# Substitutions in an antibody Fv directed at a gammaproteobacterial DUF1902 domain-containing protein

Target (residues unprefixed): MAVRYEPSILYKNFDITPIIRIFDDGTESAAQYIITDVEGNDIGDPVDSLGDACRLIDSLNEMLELDDISETTFAIANKRSA

Starting Fv (H: heavy chain, L: light chain, each numbered sequentially): VH: QVQLQESGPGLVKPSETLSLTCTVSGGSLSGNLIFWGWIRQPPGKGLEWIGSINHSGRTLYNPSLKSRVTISVDTSKNQFSLKMNSMTAADTAVYYCARLDLGYDSPTFVIVGASIDYWGQGTLVTVSS VL: QSALTQPPSVSGAPGQRVAISCTGSSANILEGLDVHWYQQLPRTAPKLLIYGKDQRPSGVPDRFSGSQSGTSASLVITGLQPEDEADYFCQSLDRSLKYTVFGTGTKVTVL

Modelled complex:
């Protein structure tokens, strides 16, 4: 079984990378999504949708009390690009 | 298997600073759903969470202790540390380092828990002149 | 931050069933939060006993079970054994979903 990586999506200082598993018979899975921080470290297991990845990132950011002024400005810009 | 080991002095004088280090073996510090924490237990009493840090240096502190606590991480040594200023006799306790694994609710993907799946052995810190 | 409330002690004879409650306050509502349980044998570090409301880590006997409903959680020990004599703590996040809060602790005595 092989894995193909699709181009990453930036969301609130995290990269969300779609992955597709390619089985031995050549069929492909639905996409799953890997979340990585700016240093390339994975966050949890792959999730099943972009929306789920965003929800998890939002929950983690809320827990950590990220810089409210910078985060608010950046989140508005990123939502328009996603 | 992940293992955690506390190191540092067992005796601290009143008004001085406690400094403890936790060495992690059998696993990496990395992971944003993984936090590394300090928990203490006065003799014969309950557990009190002091604070936590992730591998990138983001911290959470118990609000009642925040003014005198600093937690730091050194990823090159696979270690994290606790400093607690202005120690008093009330701070005499066993100090544990620990790994916290954040859990989220599957339908909503909201973080709803932090389970402590690995504990150090604990080190007694006595505050006495 | 308020602690989660547990009874100070419970007791039972070998083979009996004991239950330990863990309840939130108005400041620490448990609804929607995972409650975890720890066993602390005398002079040892705590050990994860139940996580995610009702899940047992590998190596924890099935006579330990957890449940959670509304603002309270419960740890049940069936078939009580002498080695179960220990302190038991519940734990969750606080209402803000940021800070870790432990229960007040329950000593289980085997008669």
């Amino acid at each position: 079984m092989a894995v193909r990586y699709e181009p990453s999506i930036l969301y609130k200082n995290f990269d969300i990378t779609p992955i597709i598993r390619i089985f031995d018979d050549g069929t492909e899975s639905a996409a799953q999504y890997i979340i990585t921080d700016v240093e390339g470290n994975d966050i949890g297991d792959p999730v099943d949708s972009l929306g789920d990845a965003c929800r998890l990132i939002d929950s983690l950011n809320e827990m950590l009390e990220l810089d409210d002024i910078s985060e608010t400005t950046f989140a508005i810009a990123n939502k328009r690009s996603a | 298997q992940v293992q955690l080991q506390e190191s540092g002095p067992g005796l601290v004088k009143p008004s001085e600073t406690l400094s403890l280090t936790c060495t992690v073996s059998g696993g990496s510090l990395s992971g944003n759903l993984i936090f590394w924490g300090w928990i203490r237990q006065p003799p014969g009493k309950g557990l009190e969470w002091i604070g936590s840090i992730n591998h990138s240096g983001r911290t959470l502190y118990n609000p009642s202790l925040k003014s005198r606590v600093t937690i730091s991480v050194d990823t090159s040594k696979n270690q994290f540390s606790l400093k607690m200023n202005s120690m008093t006799a009330a701070d005499t306790a066993v100090y544990y380092c620990a790994r916290l694994d954040l859990g989220y609710d599957s339908p909503t993907f909201v973080i709803v828990g932090a389970s402590i799946d690995y504990w150090g052995q604990g080190t007694l810190v006595t505050v006495s002149s | 931050q308020s602690a989660l409330t547990q009874p100070p002690s419970v007791s039972g004879a070998p083979g009996q069933r004991v239950a330990i409650s863990c309840t939130g306050s108005s400041a620490n509502i448990l609804e929607g939060l995972d409650v975890h349980w720890y066993q602390q044998l005398p002079r040892t570090a705590p050990k994860l006993l139940i996580y995610g409301k009702d899940q047992r880590p590998s190596g924890v006997p099935d006579r330990f079970s957890g449940s959670q409903s509304g603002t309270s959680a419960s740890l049940v020990i069936t078939g009580l054994q002498p080695e179960d004599e220990a302190d038991y703590f519940c734990q969750s996040l606080d209402r803000s979903l940021k800070y870790t809060v432990f229960g007040t602790g329950t000593k289980v005595t085997v008669l």

All structures and binding effects described here were computed, not measured.

## H:p.Asn32Ile + H:p.His55Leu + H:p.Leu102Trp

In the starting baseline, H:Asn32 (CDR-H1) hydrogen-bonded to target Asp37 and lay against Ile43. H:His55 (CDR-H2) hydrogen-bonded to Asp37 and Asn41, and H:Leu102 (CDR-H3) contacted Met63.

The mutant was predicted to be neutral and was not retained. The pose shifted, and H:Ile32 met Asp37, Asn41, Asp42 and Ile43, forming a backbone hydrogen bond with Asp42. H:Leu55 still touched Asn41, and H:Trp102 Met63. The added packing may have offset the lost side-chain hydrogen bonds.

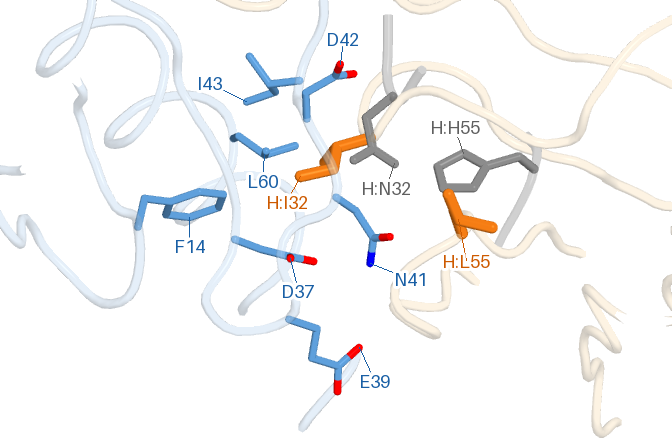
H:p.Asn32Ile and H:p.His55Leu near Asp37, Asn41, Asp42 and Ile43, with old side chains gray, new ones orange and target residues blue. These views use one predicted model apiece and draw its polar contacts as dashes; some don't hold up in repeat predictions, and the text doesn't count them.

## H:p.Phe35Trp + H:p.Ile111Phe

H:Phe35 (CDR-H1) rested on Leu64. H:Ile111 (CDR-H3) lay against helical Ser59, Leu60 and Met63, its backbone hydrogen-bonding to Ser59.

Predicted affinity fell, and the baseline stood. No reliable complex emerged, possibly because the larger side chains crowded the helix.

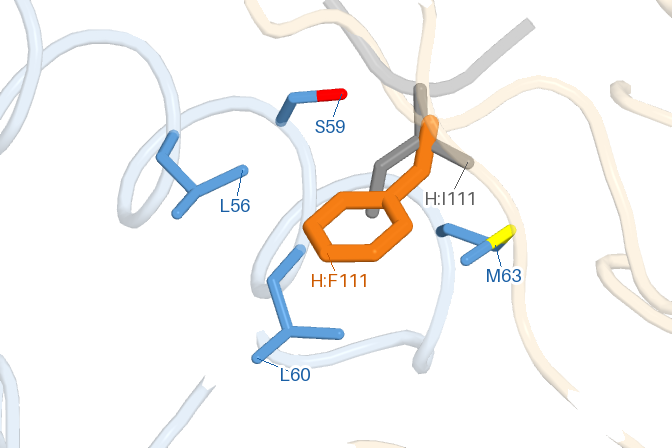
H:p.Ile111Phe beside Ser59, Leu60 and Met63.

## H:p.Arg58Leu + H:p.Phe109Leu

H:Arg58 (CDR-H2) contacted Leu64 and Leu66, while H:Phe109 (CDR-H3) covered Val47, Asp52, Arg55 and Leu56.

A large predicted loss excluded this pair. The binding mode became uncertain; leucine may have lacked the reach needed at either site.

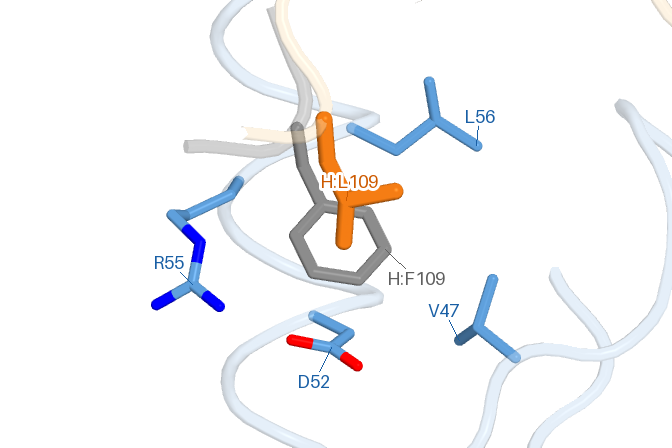
H:p.Phe109Leu with Val47, Asp52, Arg55 and Leu56.

## H:p.Ser30Gly + H:p.Leu33Gln + H:p.Ile111Val

In CDR-H1, H:Ser30 grazed Asn41 and H:Leu33 contacted Ile43 and Gly44. H:Ile111 sat on the helix.

The combination was expected to hurt severely and was dropped. It could not be placed reliably, perhaps because polar glutamine suited Ile43 poorly and valine offered the helix less surface.

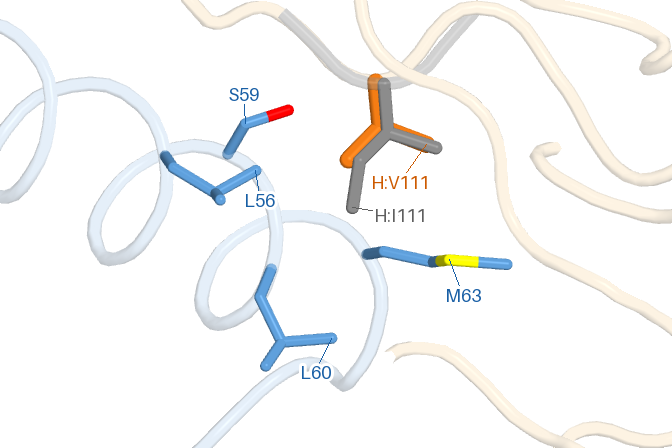
H:p.Ile111Val, superposed on the baseline pose, near Ser59, Leu60 and Met63.

## H:p.Leu102Lys + H:p.Ile111Val + L:p.Tyr99Ala

H:Leu102 and H:Ile111 both touched Met63, whereas L:Tyr99 (CDR-L3) had no stable target contact.

This mutant was predicted to be deleterious, leaving the baseline unchanged. Its orientation was unresolved. A charge beside nonpolar Met63 was one plausible cause.

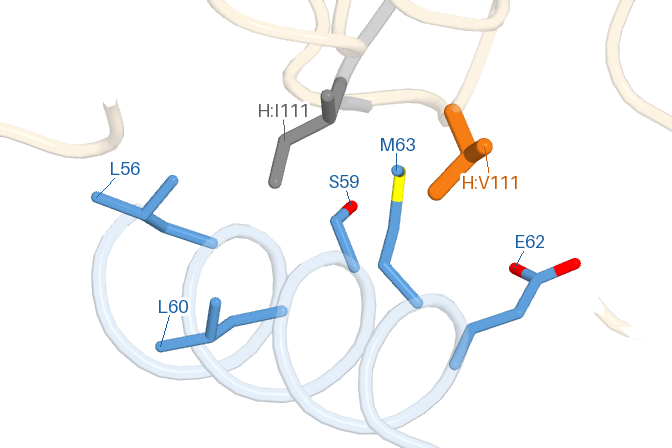
H:p.Ile111Val among Leu56, Ser59, Leu60 and Met63.

## H:p.Asn32Leu + H:p.Leu60Phe

H:Asn32 engaged Asp37 and Ile43, and H:Leu60 (CDR-H2) lay on Met63 and Leu64.

Predicted affinity rose, and the mutant became the baseline. H:Leu32 contacted strand residues Phe14, Ile35 and Thr36 and loop residues Asp37, Asn41, Asp42 and Ile43, with a backbone hydrogen bond to Asp42. H:Phe60 rested on Met63, which H:Phe35 now also reached, and H:Arg58 hydrogen-bonded to the Leu64 backbone. Broader nonpolar burial probably outweighed the lost Asp37 hydrogen bond, although neither substitution was tested alone.

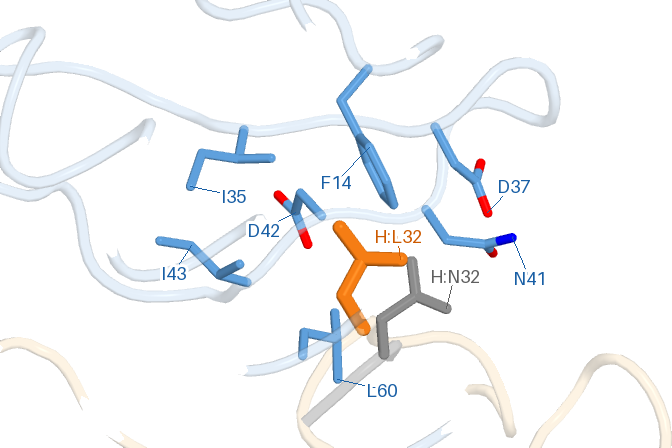
H:p.Asn32Leu with Phe14, Ile35, Asp37, Asp42 and Ile43.

## H:p.Ser30Lys + H:p.Leu32His + H:p.Tyr104Phe

H:Ser30 touched Asn41, H:Leu32 filled the site between strands and loop, and H:Tyr104 (CDR-H3) contacted Leu56.

The predicted loss was large, so the baseline was kept. In a shifted pose, H:His32 hydrogen-bonded to Asp37 but lost Ile35, Thr36, Asn41 and Asp42. H:Lys30 only brushed Glu39 and Asn41, and H:Phe104 stayed on Leu56. The polar bond seemingly could not replace leucine's fit.

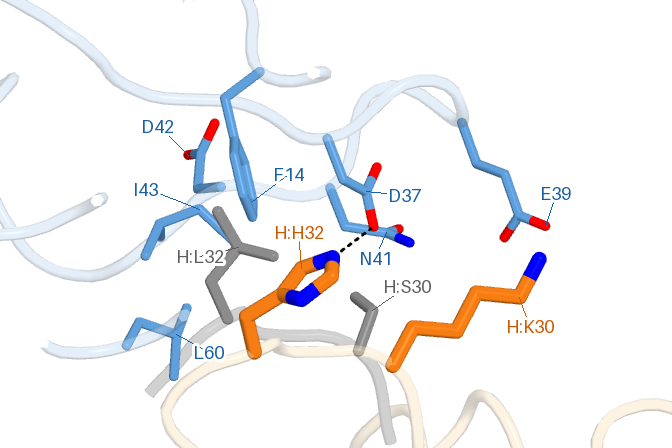
H:p.Leu32His and H:p.Ser30Lys near Phe14, Asp37, Glu39 and Asn41.

## H:p.Gly31Met + H:p.Leu32Gln + H:p.Leu33Thr

H:Gly31 skimmed Asn41 and Asp42, while both leucines contacted Ile43.

Predicted affinity fell sharply, and the mutant was discarded. No dependable pose remained. Two polar replacements probably weakened packing around Ile43, and methionine may have crowded the loop.

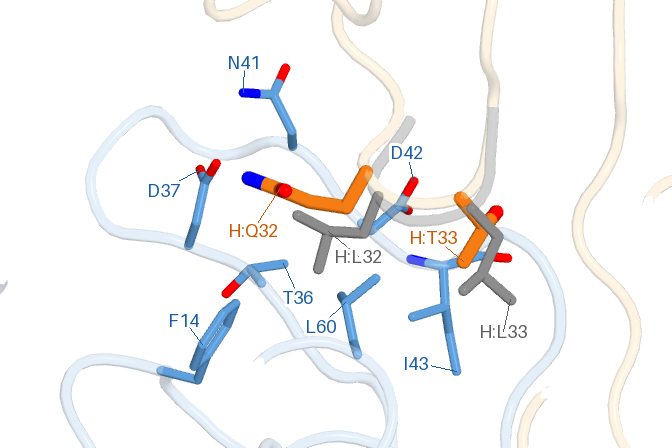
H:p.Leu32Gln and H:p.Leu33Thr, superposed on the baseline pose, near Phe14, Asp37 and Ile43.

## H:p.Tyr104Gln + H:p.Ile111Gln + L:p.Lys98Tyr

H:Tyr104 and H:Ile111 covered Leu56, Ser59, Leu60 and Met63 between them. L:Lys98 (CDR-L3) lightly touched Met63.

These substitutions were predicted to be strongly deleterious and were not kept. Placement was unreliable, plausibly because two glutamines matched the largely hydrophobic helix face poorly.

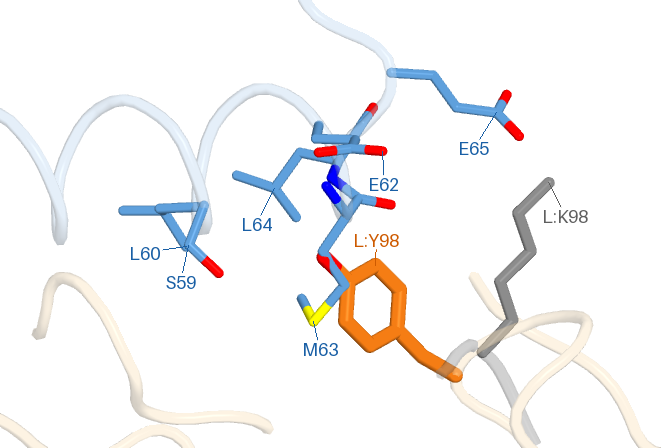
L:p.Lys98Tyr, superposed on the baseline pose, near Glu62, Met63 and Glu65.

## H:p.Arg58Tyr + H:p.Phe60Leu + H:p.Ile111Leu

H:Arg58 hydrogen-bonded to the Leu64 backbone, H:Phe60 rested on Met63, and H:Ile111 was bonded to Ser59.

The set was expected to hurt, and the baseline remained. H:Tyr58 touched Leu64 without the hydrogen bond, and H:Leu60 scarcely reached Met63. H:Leu111 kept its packing but lost the Ser59 bond, while the H:Phe109 backbone gained one. A looser hold on the helix end may have explained the result.

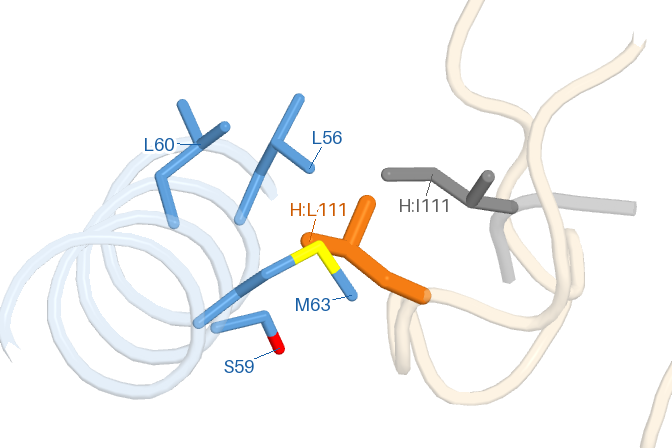
H:p.Ile111Leu against Ser59, Leu60 and Met63.

## H:p.Phe109Met + H:p.Val110Lys + L:p.Arg95Lys

H:Phe109 covered Val47, Asp52, Arg55 and Leu56, and neighboring H:Val110 grazed Ser59. L:Arg95 (CDR-L3) made no lasting target contact.

A predicted gain made this the new baseline. Flexible H:Met109 preserved phenylalanine's contacts, H:Lys110 formed a salt bridge with Glu62, and L:Lys95 stayed off the target. The new charge pair was the likeliest contributor, though it was not isolated.

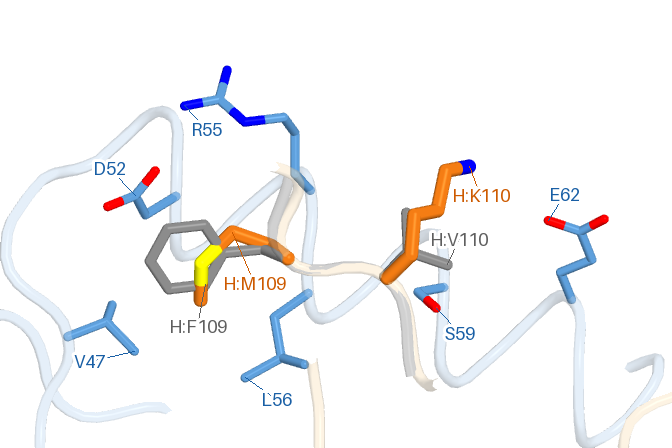
H:p.Phe109Met and H:p.Val110Lys with Val47, Arg55, Leu56 and Glu62.

## H:p.Lys110Gln + H:p.Ile111Val

H:Lys110 paired with Glu62, beside H:Ile111 on the helix.

Predicted affinity fell, and both original residues were retained. H:Gln110 merely brushed Arg55 and Ser59, whereas H:Val111 kept isoleucine's contacts. H:Leu32 exchanged Ile35 and Thr36 for Leu60, and H:Phe35 lost Met63. Both the missing salt bridge and the altered packing could have contributed.

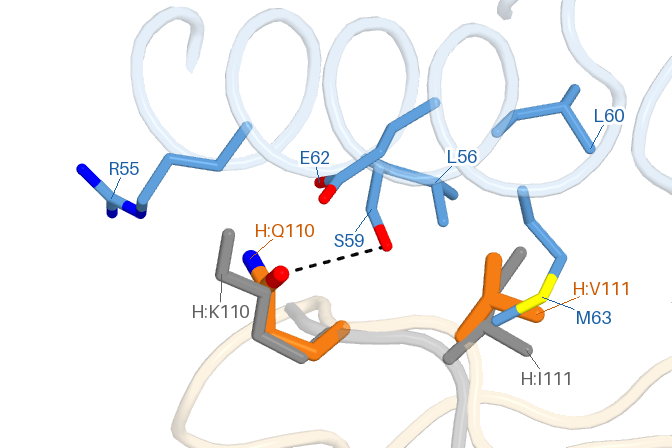
H:p.Ile111Val and H:p.Lys110Gln near Arg55, Ser59, Leu60 and Glu62.

## H:p.Asn54Ile + H:p.Leu102Met + L:p.Leu97Val

H:Asn54 (CDR-H2) grazed Leu64. H:Leu102 lay against Met63, which L:Leu97 (CDR-L3) touched lightly.

This mutant, predicted to be deleterious, was set aside. H:Ile54 and H:Met102 made only marginal contacts, and L:Val97 made no stable ones. H:Phe35 and H:Phe60 lost Met63, and H:Ile111 lost Leu60. New contacts from L:Leu93 to Met63 and from L:Lys98 to the Glu62 backbone apparently did not make up for the loosened hydrophobic cluster.

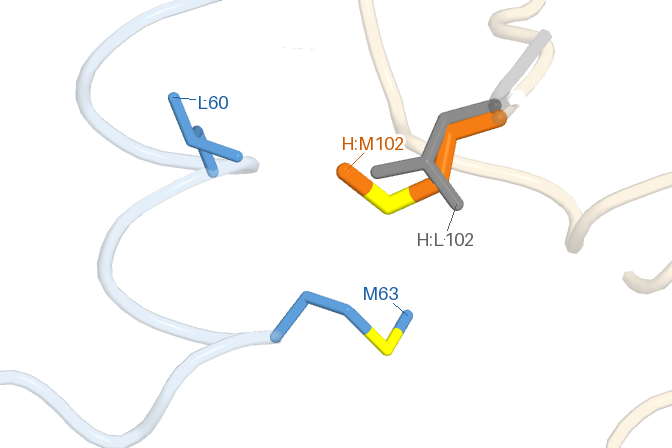
H:p.Leu102Met beside Leu60 and Met63.

## H:p.Ser30Gly + H:p.Asp101Gln + H:p.Ser106Arg

H:Ser30 grazed Asn41, while H:Asp101 and H:Ser106 (CDR-H3) had no stable target contacts.

The combination was expected to help and replaced the baseline. H:Gly30 still skimmed Asn41, and neither CDR-H3 residue engaged the target, although H:Leu33 gained Leu60. The contacts explained little. A more positive CDR-H3 may have complemented the acidic target.

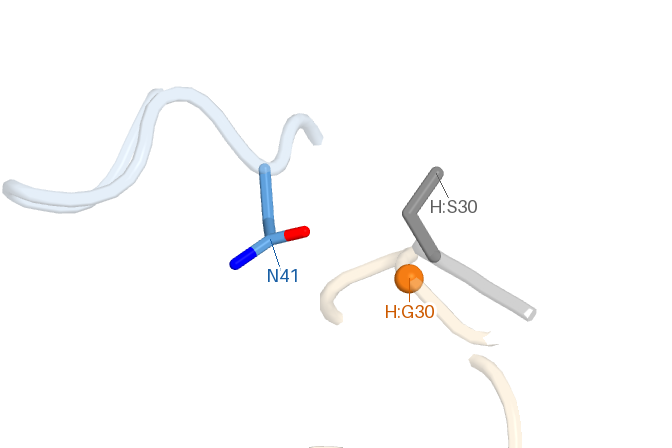
H:p.Ser30Gly near Asn41.

## H:p.Gly31His + H:p.Leu33Phe + H:p.Ile111Asp

H:Gly31 bordered Asn41 and Asp42, H:Leu33 bridged Ile43 and Leu60, and H:Ile111 lay on the helix.

A large predicted loss left the baseline in place. No credible complex was obtained. Burying aspartate against Leu60 and Met63 was probably costly, and the bulkier CDR-H1 may have clashed.

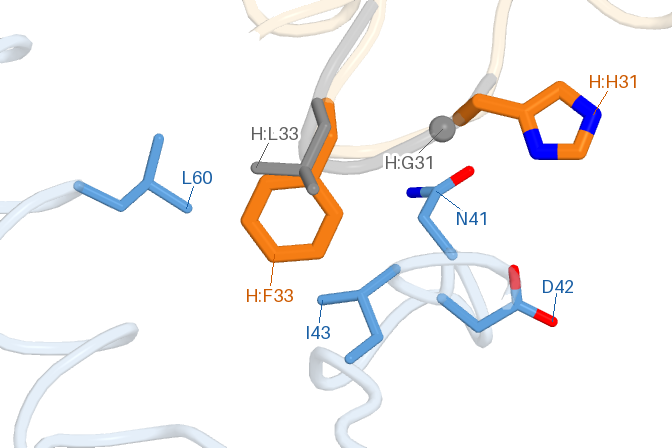
H:p.Leu33Phe and H:p.Gly31His, superposed on the baseline pose, near Asn41, Asp42, Ile43 and Leu60.

## Resulting design and target preferences

Best Fv: VH: QVQLQESGPGLVKPSETLSLTCTVSGGSLGGLLIFWGWIRQPPGKGLEWIGSINHSGRTFYNPSLKSRVTISVDTSKNQFSLKMNSMTAADTAVYYCARLQLGYDRPTMKIVGASIDYWGQGTLVTVSS VL: QSALTQPPSVSGAPGQRVAISCTGSSANILEGLDVHWYQQLPRTAPKLLIYGKDQRPSGVPDRFSGSQSGTSASLVITGLQPEDEADYFCQSLDKSLKYTVFGTGTKVTVL

This design carried H:p.Ser30Gly + H:p.Asn32Leu + H:p.Leu60Phe + H:p.Asp101Gln + H:p.Ser106Arg + H:p.Phe109Met + H:p.Val110Lys + L:p.Arg95Lys. Its interface was confidently modelled, and its predicted affinity was far above that of the starting Fv.

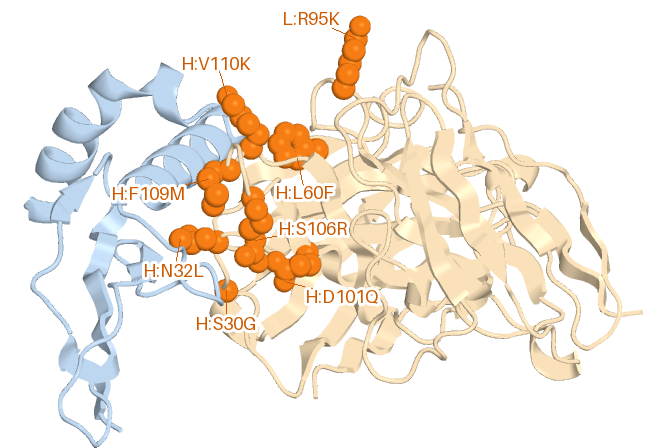
The final complex, with the target pale blue, the Fv pale orange and side chains differing from the start as orange spheres.

The predictions favored hydrophobic coverage of two regions. At the strands and loop around Phe14 and Ile43, they favored H:Leu32 and H:Leu33. Along the helix, they favored H:Ile111 on Ser59, Leu60 and Met63, with H:Phe35, H:Phe60 and H:Leu102 around Met63 and H:Tyr104 and H:Met109 on Leu56.

Polar residues suited the rim: H:His55 at Asn41, H:Arg58 at the Leu64 backbone and Glu65, and L:Lys98 at Glu65. H:Lys110 was also favored, although its Glu62 salt bridge was not evident in the final model.

Because substitutions were always combined, individual effects remained inferences. With that caveat, the predictions argued against polar or charged replacements for the hydrophobic anchors, added bulk at H:Gly31, and any tested replacement of H:Arg58 or H:Ile111.